Replacements in a minibinder against a Roseospira CdiI immunity protein

The site on this Roseospira CdiI immunity protein domain-containing protein posed a problem of mixed chemistry. Along one helix, charged and polar side chains (E42, R45, Q46, T49, R50, H54) lay beside nonpolar L52 and A53, with loops nearby. A binder had to cover the nonpolar surface while accommodating groups that are costly to strip of water.

Target sequence: MAAFPHLDQLFGGYLHQDFDAVHGSFEEAVADFARTDPSRVEPLRQEMTRFLAHYGADADAEYTRRYGGDIALAAPDETAAALFGEIDALLVAAR

Starting binder, 90 residues: SRVFELPEGIRLEVRAYPEVAEFTFERNGRKVQLIFDFDERRLVLVVGARVEELDAETRDRFVALMEKVLRGEASEEDFRELVEIVRRHL

This is the structural model for those sequences.
């Protein structure tokens, strides 16, 4: 089974189901992840890229299996690719 | 990462890692990414919210072009072929 430790850290520590209470917003949670340890930004970006290609058509199902309890893909236009794209842009802006 | 200026005003950014290579094509604020997983030998196209797995013929053509780009051996014709693969998404 493929490992994605930085994704696990992001969702487990920052984008967990209570992130609004701790960080104030999705955007601030991602920024806090990047500010706390900037050296993990590029490994996370690599993992998001690899996740999409590794699972291909199964990416949304696998995302939901691993992280759907933290942030669900609730609508048809909410996909792993779209979410990871938003996270990537926020990581780049926070650097 | 490495940046190339392609025909038709397309900017290409390449990020290559041991396990995956990502090709980001951009023109006029529109973006498409092709991502190749070396272990699965799978090529996906990401545009907006969608991921599309590309067929073996397109994948094999793209992989050959990708290898030339990564080695710094891509010709202008090779870059035109890359444009042909992504043009309809930009």
């Amino acid at each position: 089974m493929a490992a994605f430790p930085h994704l696990d850290q992001l969702f487990g520590g920052y984008l967990h189901q209570d992130f609004d209470a701790v960080h104030g917003s999705f955007e601030e949670a991602v920024a806090d992840f990047a500010r706390t340890d900037p050296s993990r930004v590029e490994p996370l970006r690599q993992e998001m890229t690899r996740f999409l290609a590794h699972y291909g058509a199964d990416a949304d199902a696998e995302y939901t299996r691993r992280y759907g309890g933290d942030i669900a893909l609730a609508a048809p236009d909410e996909t792993a690719a779209a979410l990871f794209g938003e996270i990537d842009a926020l990581l780049v802006a926070a650097r | 990462s490495r940046v190339f200026e392609l025909p038709e005003g397309i900017r290409l950014e390449v990020r290559a890692y041991p396990e995956v290579a990502e090709f980001t094509f951009e023109r006029n604020g529109r973006k498409v990414q092709l991502i190749f997983d070396f272990d699965e030998r799978r090529l996906v196209l990401v545009v907006g919210a969608r991921v599309e797995e590309l067929d073996a013929e397109t994948r094999d053509r793209f992989v050959a072009l990708m290898e030339k780009v990564l080695r710094g051996e891509a010709s202008e014709e090779d870059f035109r072929e890359l444009v042909e693969i992504v043009r309809r998404h930009l």

None of these binders was made or assayed; all structures and binding effects were computed. Each mutant was built on, and compared with, the best design so far, called the template. All replacements were in the binder.

1. With Y17->F, predicted binding weakened sharply. Binder loop residue Y17 had rested against target Q46, whereas the mutant could not be placed reliably on the target. Only a hydroxyl was removed, suggesting that it mattered, although the starting contacts did not show why.

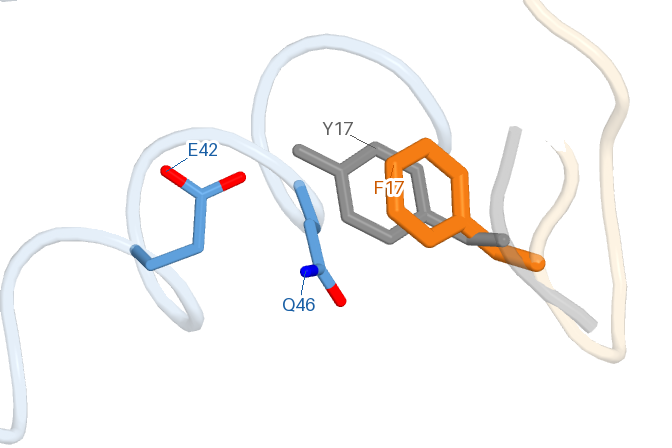
Y17->F near target E42 and Q46, with the old side chain gray, the new one orange and target residues blue. Each close-up shows one of several predicted models, with close polar atoms joined by dashes; the text goes by what most predictions agree on, which may be fewer bonds.

2. Introducing I35->A raised predicted binding. On strand 4, isoleucine had pressed against target T49, L52 and A53; alanine only grazed T49 and A53. Binder V46 and V51 now reached target L52, and binder R42 met Y55, although contacts from binder V20 to T49 and R42 to the A53 backbone were lost. The smaller side chain probably let the sheet settle against the helix. This mutant became the template.

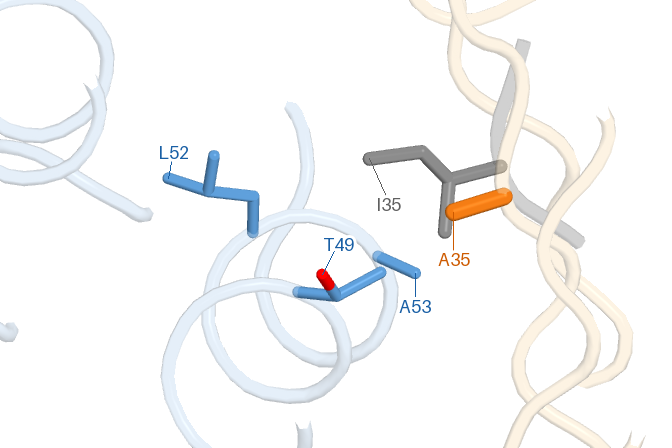
I35->A with target T49, L52 and A53.

3. Per the model, binding after D39->E moved neither up nor down appreciably. The loop aspartate had formed a salt bridge with target R50, while the longer glutamate lay against target H54. One contact may have offset the other, and the template kept D39.

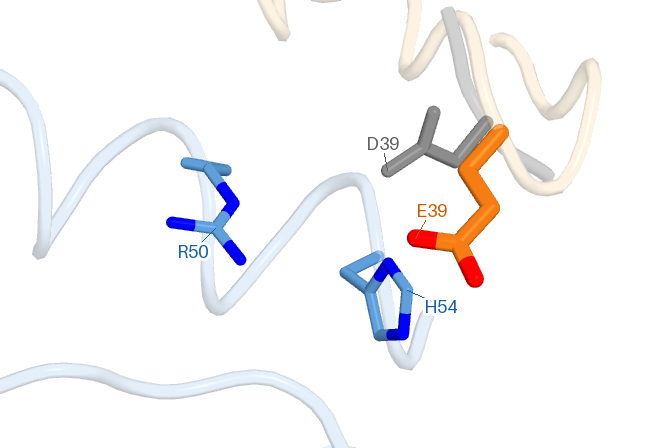
D39->E with target R50 and H54.

4. With E40->D, the binder appeared in the model to bind far less tightly. This loop residue exchanged packing on target H54 for a hydrogen bond to it, and binder R42 and V46 lost their contacts with target Y55 and L52. The shorter side chain may have shifted the neighboring strand.

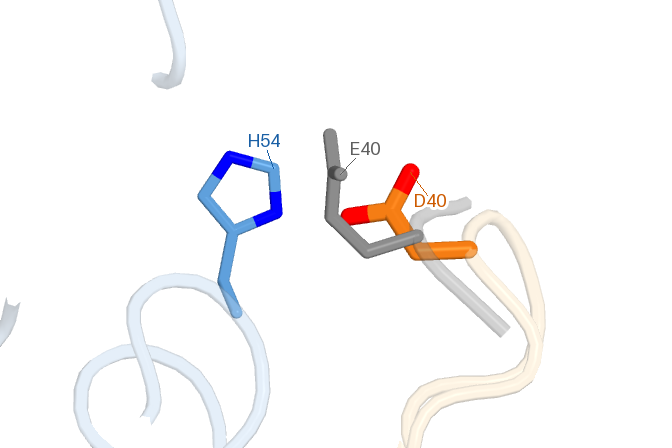
E40->D beside target H54.

5. From what the model said, binder R50->Q likely diminished binding. Both side chains on strand 6 merely brushed target A81, so direct contacts did not explain the decline. Elsewhere, binder V46 came away from target L52.

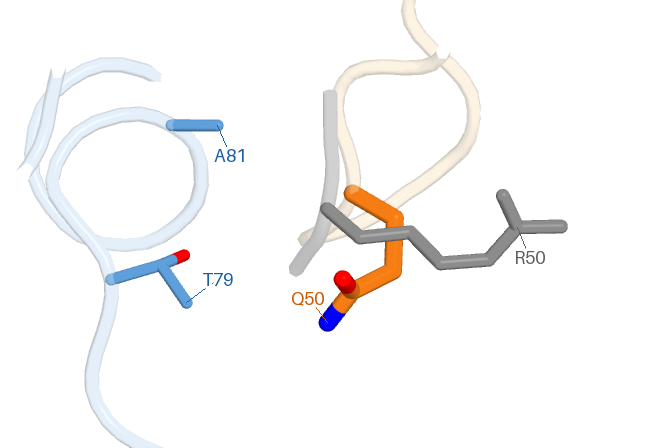
Binder R50->Q near target T79 and A81.

6. For mutant D37->E, computed affinity decreased steeply. The strand 4 aspartate had combined a salt bridge to target R50, packing on A53 and H54, and a hydrogen bond to H54. Glutamate kept all but the salt bridge, and binder V46 again left target L52. The extra methylene probably carried the carboxylate out of position.

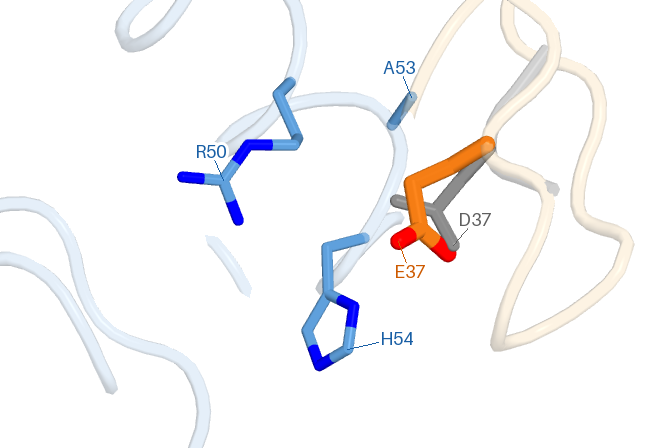
D37->E with target R50, A53 and H54.

7. With R15->N, predicted binding held about steady. The loop arginine had paired with target E42 but also sat near the like charge of target R45; asparagine made no lasting contact. Losing an attraction and a repulsion together may have cancelled out. R15 stayed.

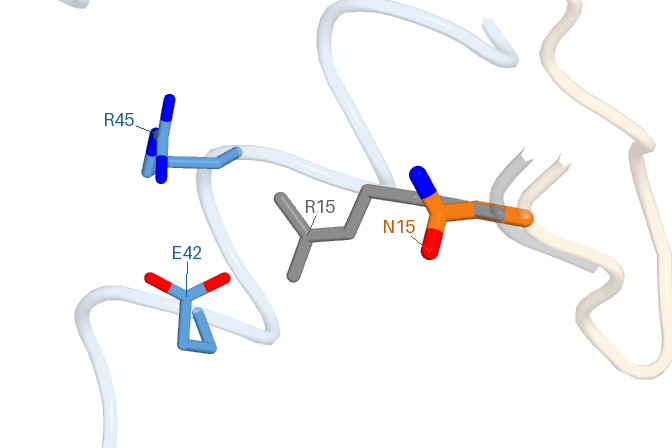
R15->N near target E42 and R45.

8. Introducing E22->P/A64->R raised predicted binding. Proline in the loop gave up glutamate's hydrogen bond to target T49 but still packed there, while position 64, on helix 1, remained off the interface. Binder Y17 gained a hydrogen bond to target E42 and binder V20 regained T49, though binder R42 left target Y55. Proline may have stiffened the loop, but neither replacement was tested alone. Both entered the template.

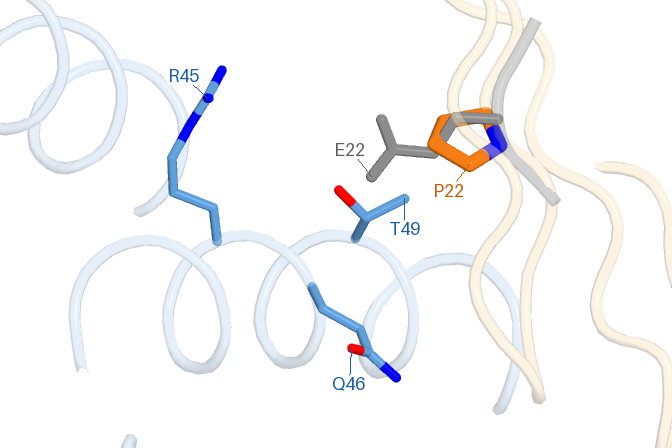
E22->P with target R45, Q46 and T49.

9. Per the model, binding after R42->Y/A49->Y moved far downward. Binder R42, on strand 5, had hydrogen-bonded to the backbone of target H54, and the backbone of loop residue A49 to target T79. The mutant had no dependable binding mode. Lost arginine bonding or added aromatic bulk could have been responsible.

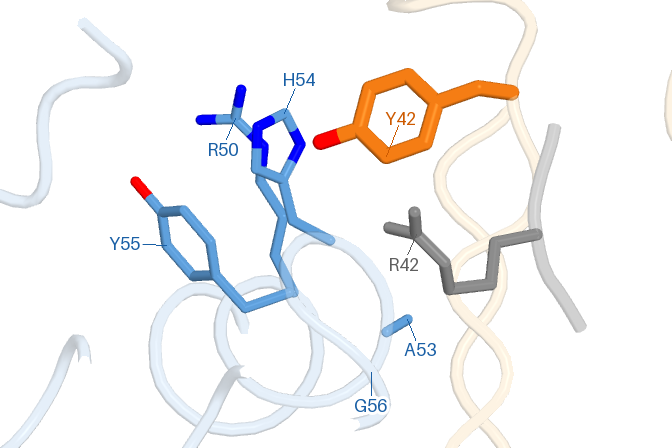
R42->Y laid onto the earlier design's pose, with target R50, A53, H54, Y55 and G56.

10. With F36->Y/V51->Y, the modelled binder appeared to bind much less tightly. Position 36, on strand 4, skimmed target A53 either way. On strand 6, V51 had covered target L52 and G56; tyrosine left L52, spread over G56, A59, D60 and A81, and hydrogen-bonded to the D60 backbone. Binder E19 gained a hydrogen bond to target Q46, but binder D39 and V46 lost target R50 and L52. Wider reach apparently did not repay these losses, though neither replacement could be singled out.

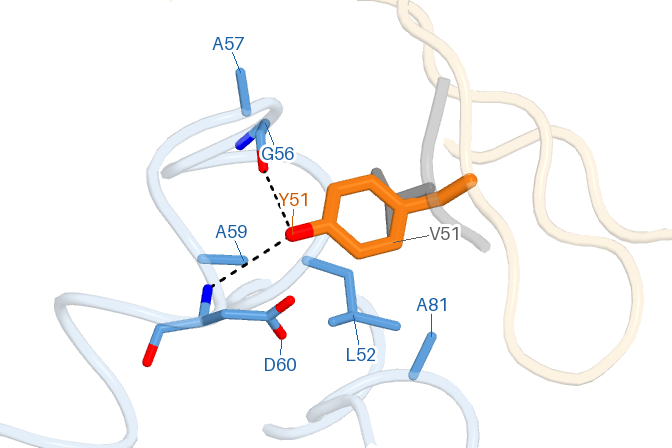
V51->Y with target L52, G56, A57, A59, D60 and A81.

11. From what the model said, Y17->G/A35->P likely diminished binding greatly. Binder Y17 had hydrogen-bonded to target E42 and packed on Q46, while A35 lightly touched target T49 and A53. No trustworthy complex emerged. Glycine removed the ring and proline can disrupt a strand, so either could have been the cause.

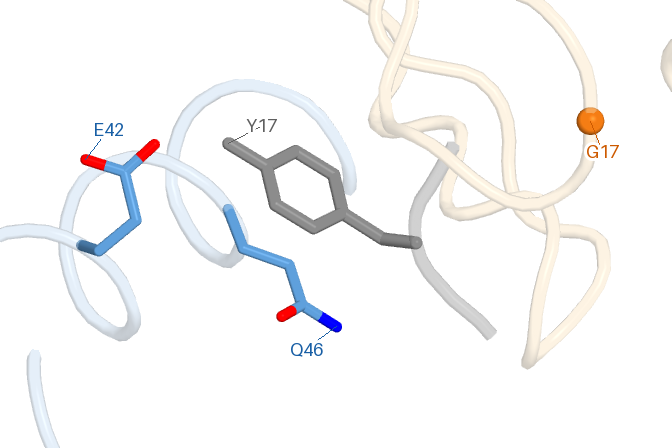
Y17->G laid onto the earlier design's pose, with target E42 and Q46.

12. For mutant R15->I, computed affinity roughly matched the template's. By now the arginine only sat near the like charge of target R45, and isoleucine made no persistent contact. As with asparagine, the position seemed to contribute little, and R15 was retained.

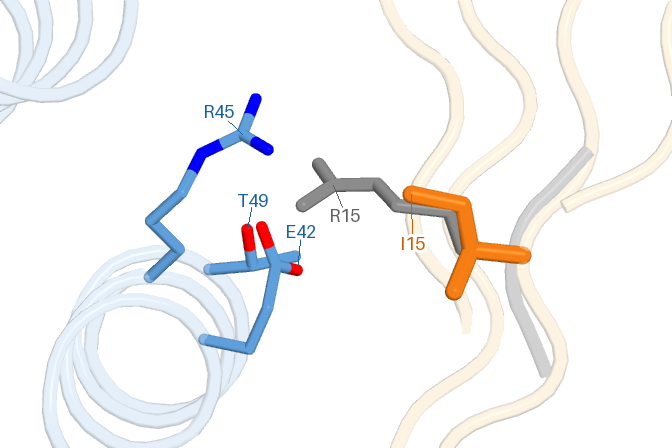
R15->I near target E42, R45 and T49.

13. With F38->K, predicted binding improved. Neither loop side chain held contact with the target, yet binder Y17 gained packing on target E42 and R45, and binder R15 on R45. The effect was presumably indirect, perhaps through loop shape or better solvation. K38 joined the template.

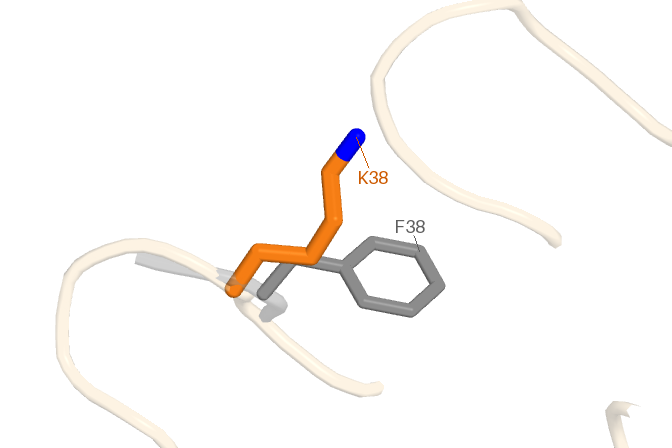
F38->K, with no target residue close enough to be drawn.

14. Introducing E40->D into this newer template lowered predicted binding markedly. Packing on target H54 again gave way to a hydrogen bond. Binder R42 lost target Y55, which it had regained, and binder E53 lost target G56 and the A57 backbone. The repeated result suggested that glutamate's length mattered beyond its charge.

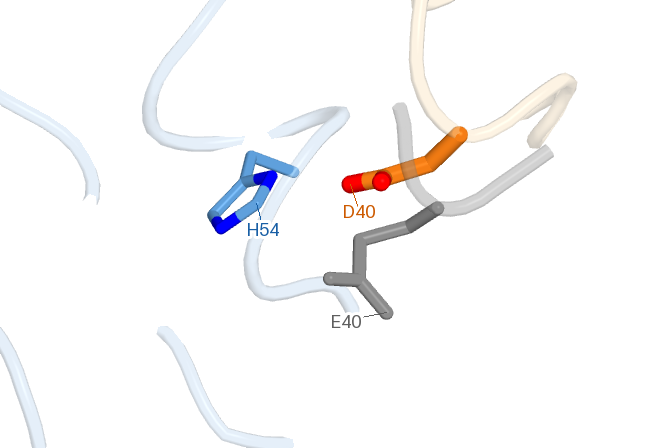
E40->D in the newer template, beside target H54.

15. Per the model, binding after A35->G moved steeply downward. Alanine had grazed target T49 and A53, and glycine only A53. So small a contact change hardly explained the fall; glycine's flexibility may have loosened strand 4. Alanine seemed small enough to fit while still supporting the strand.

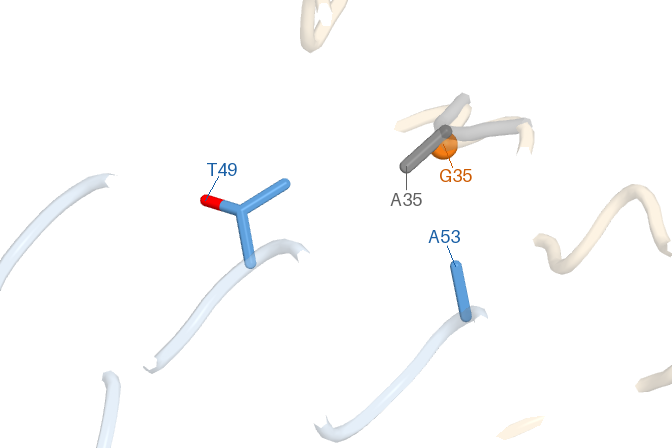
A35->G with target T49 and A53.

16. With Y17->Q, the binder appeared, as modelled, to bind far less tightly. Tyrosine had hydrogen-bonded to target E42 and lain across E42, R45 and Q46. Glutamine kept only Q46, while binder E19 lost its hold on target Q46 and binder E53 its packing on target G56. Taken with the phenylalanine mutant, this implied a need for both ring and hydroxyl.

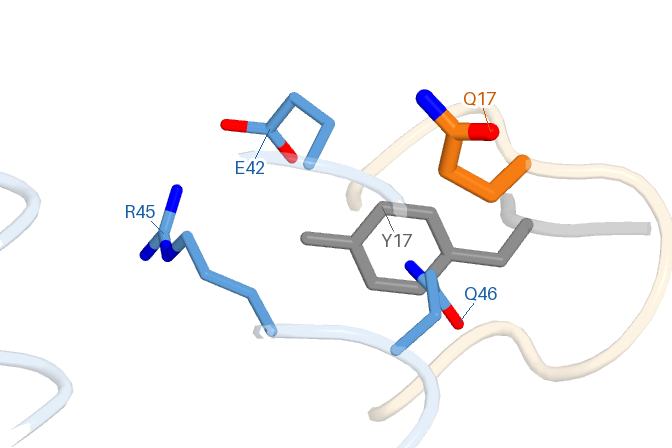
Y17->Q with target E42, R45 and Q46.

17. From what the model said, P18->G/V44->L likely diminished binding severely. Binder loop residue P18 had just touched target Q46, and V44, on strand 5, had packed against target L52 and A53. The mutant found no convincing placement. A slacker loop or a crowded sheet face were both plausible causes.

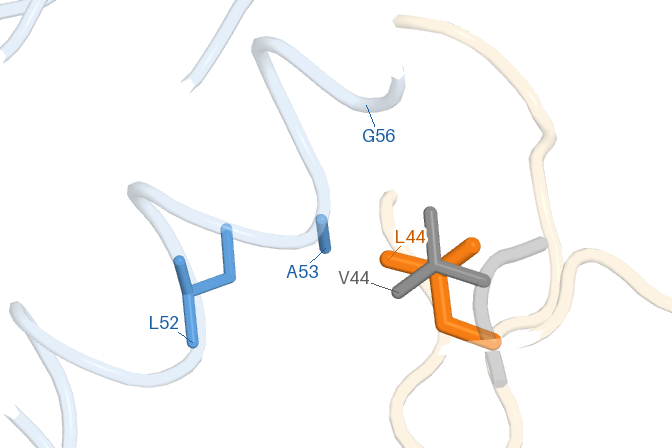
V44->L with target L52, A53 and G56.

The best design was mutant 13, carrying E22->P/I35->A/F38->K/A64->R. It was predicted to bind far better than the start, with a confidently modelled interface.

Final binder: SRVFELPEGIRLEVRAYPEVAPFTFERNGRKVQLAFDKDERRLVLVVGARVEELDAETRDRFVRLMEKVLRGEASEEDFRELVEIVRRHL

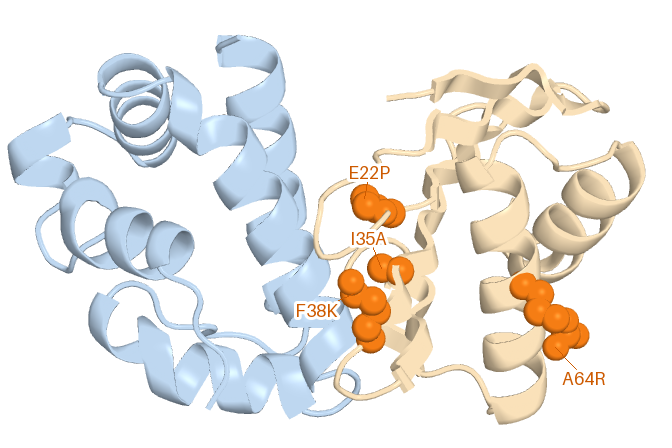
The final complex, with the target pale blue, the binder pale orange and side chains that differ from the start as orange spheres.

The predictions favored a compact, nonpolar sheet face against target T49, L52 and A53: alanine at binder position 35, beside valines 44, 46 and 51. At one end, they favored tyrosine at binder 17, spanning target E42, R45 and Q46. Around target R50 and H54 they favored acids of particular lengths, aspartate at binder 37 and glutamate at 40, accompanied by salt bridges from binder E19 and D39. Binder R42, A49 and E53 completed the interface with hydrogen bonds at target H54, T79 and A57. Lysine was preferred at binder 38, as was P22 together with R64, while position 15 tolerated both alternatives and 39 accepted either acid. The predictions argued against replacing binder Y17 or R50, changing acid length at 37 or 40, and using isoleucine or glycine at 35. Larger side chains at binder 44, 49 and 51 also fared poorly, but were tested only alongside other replacements.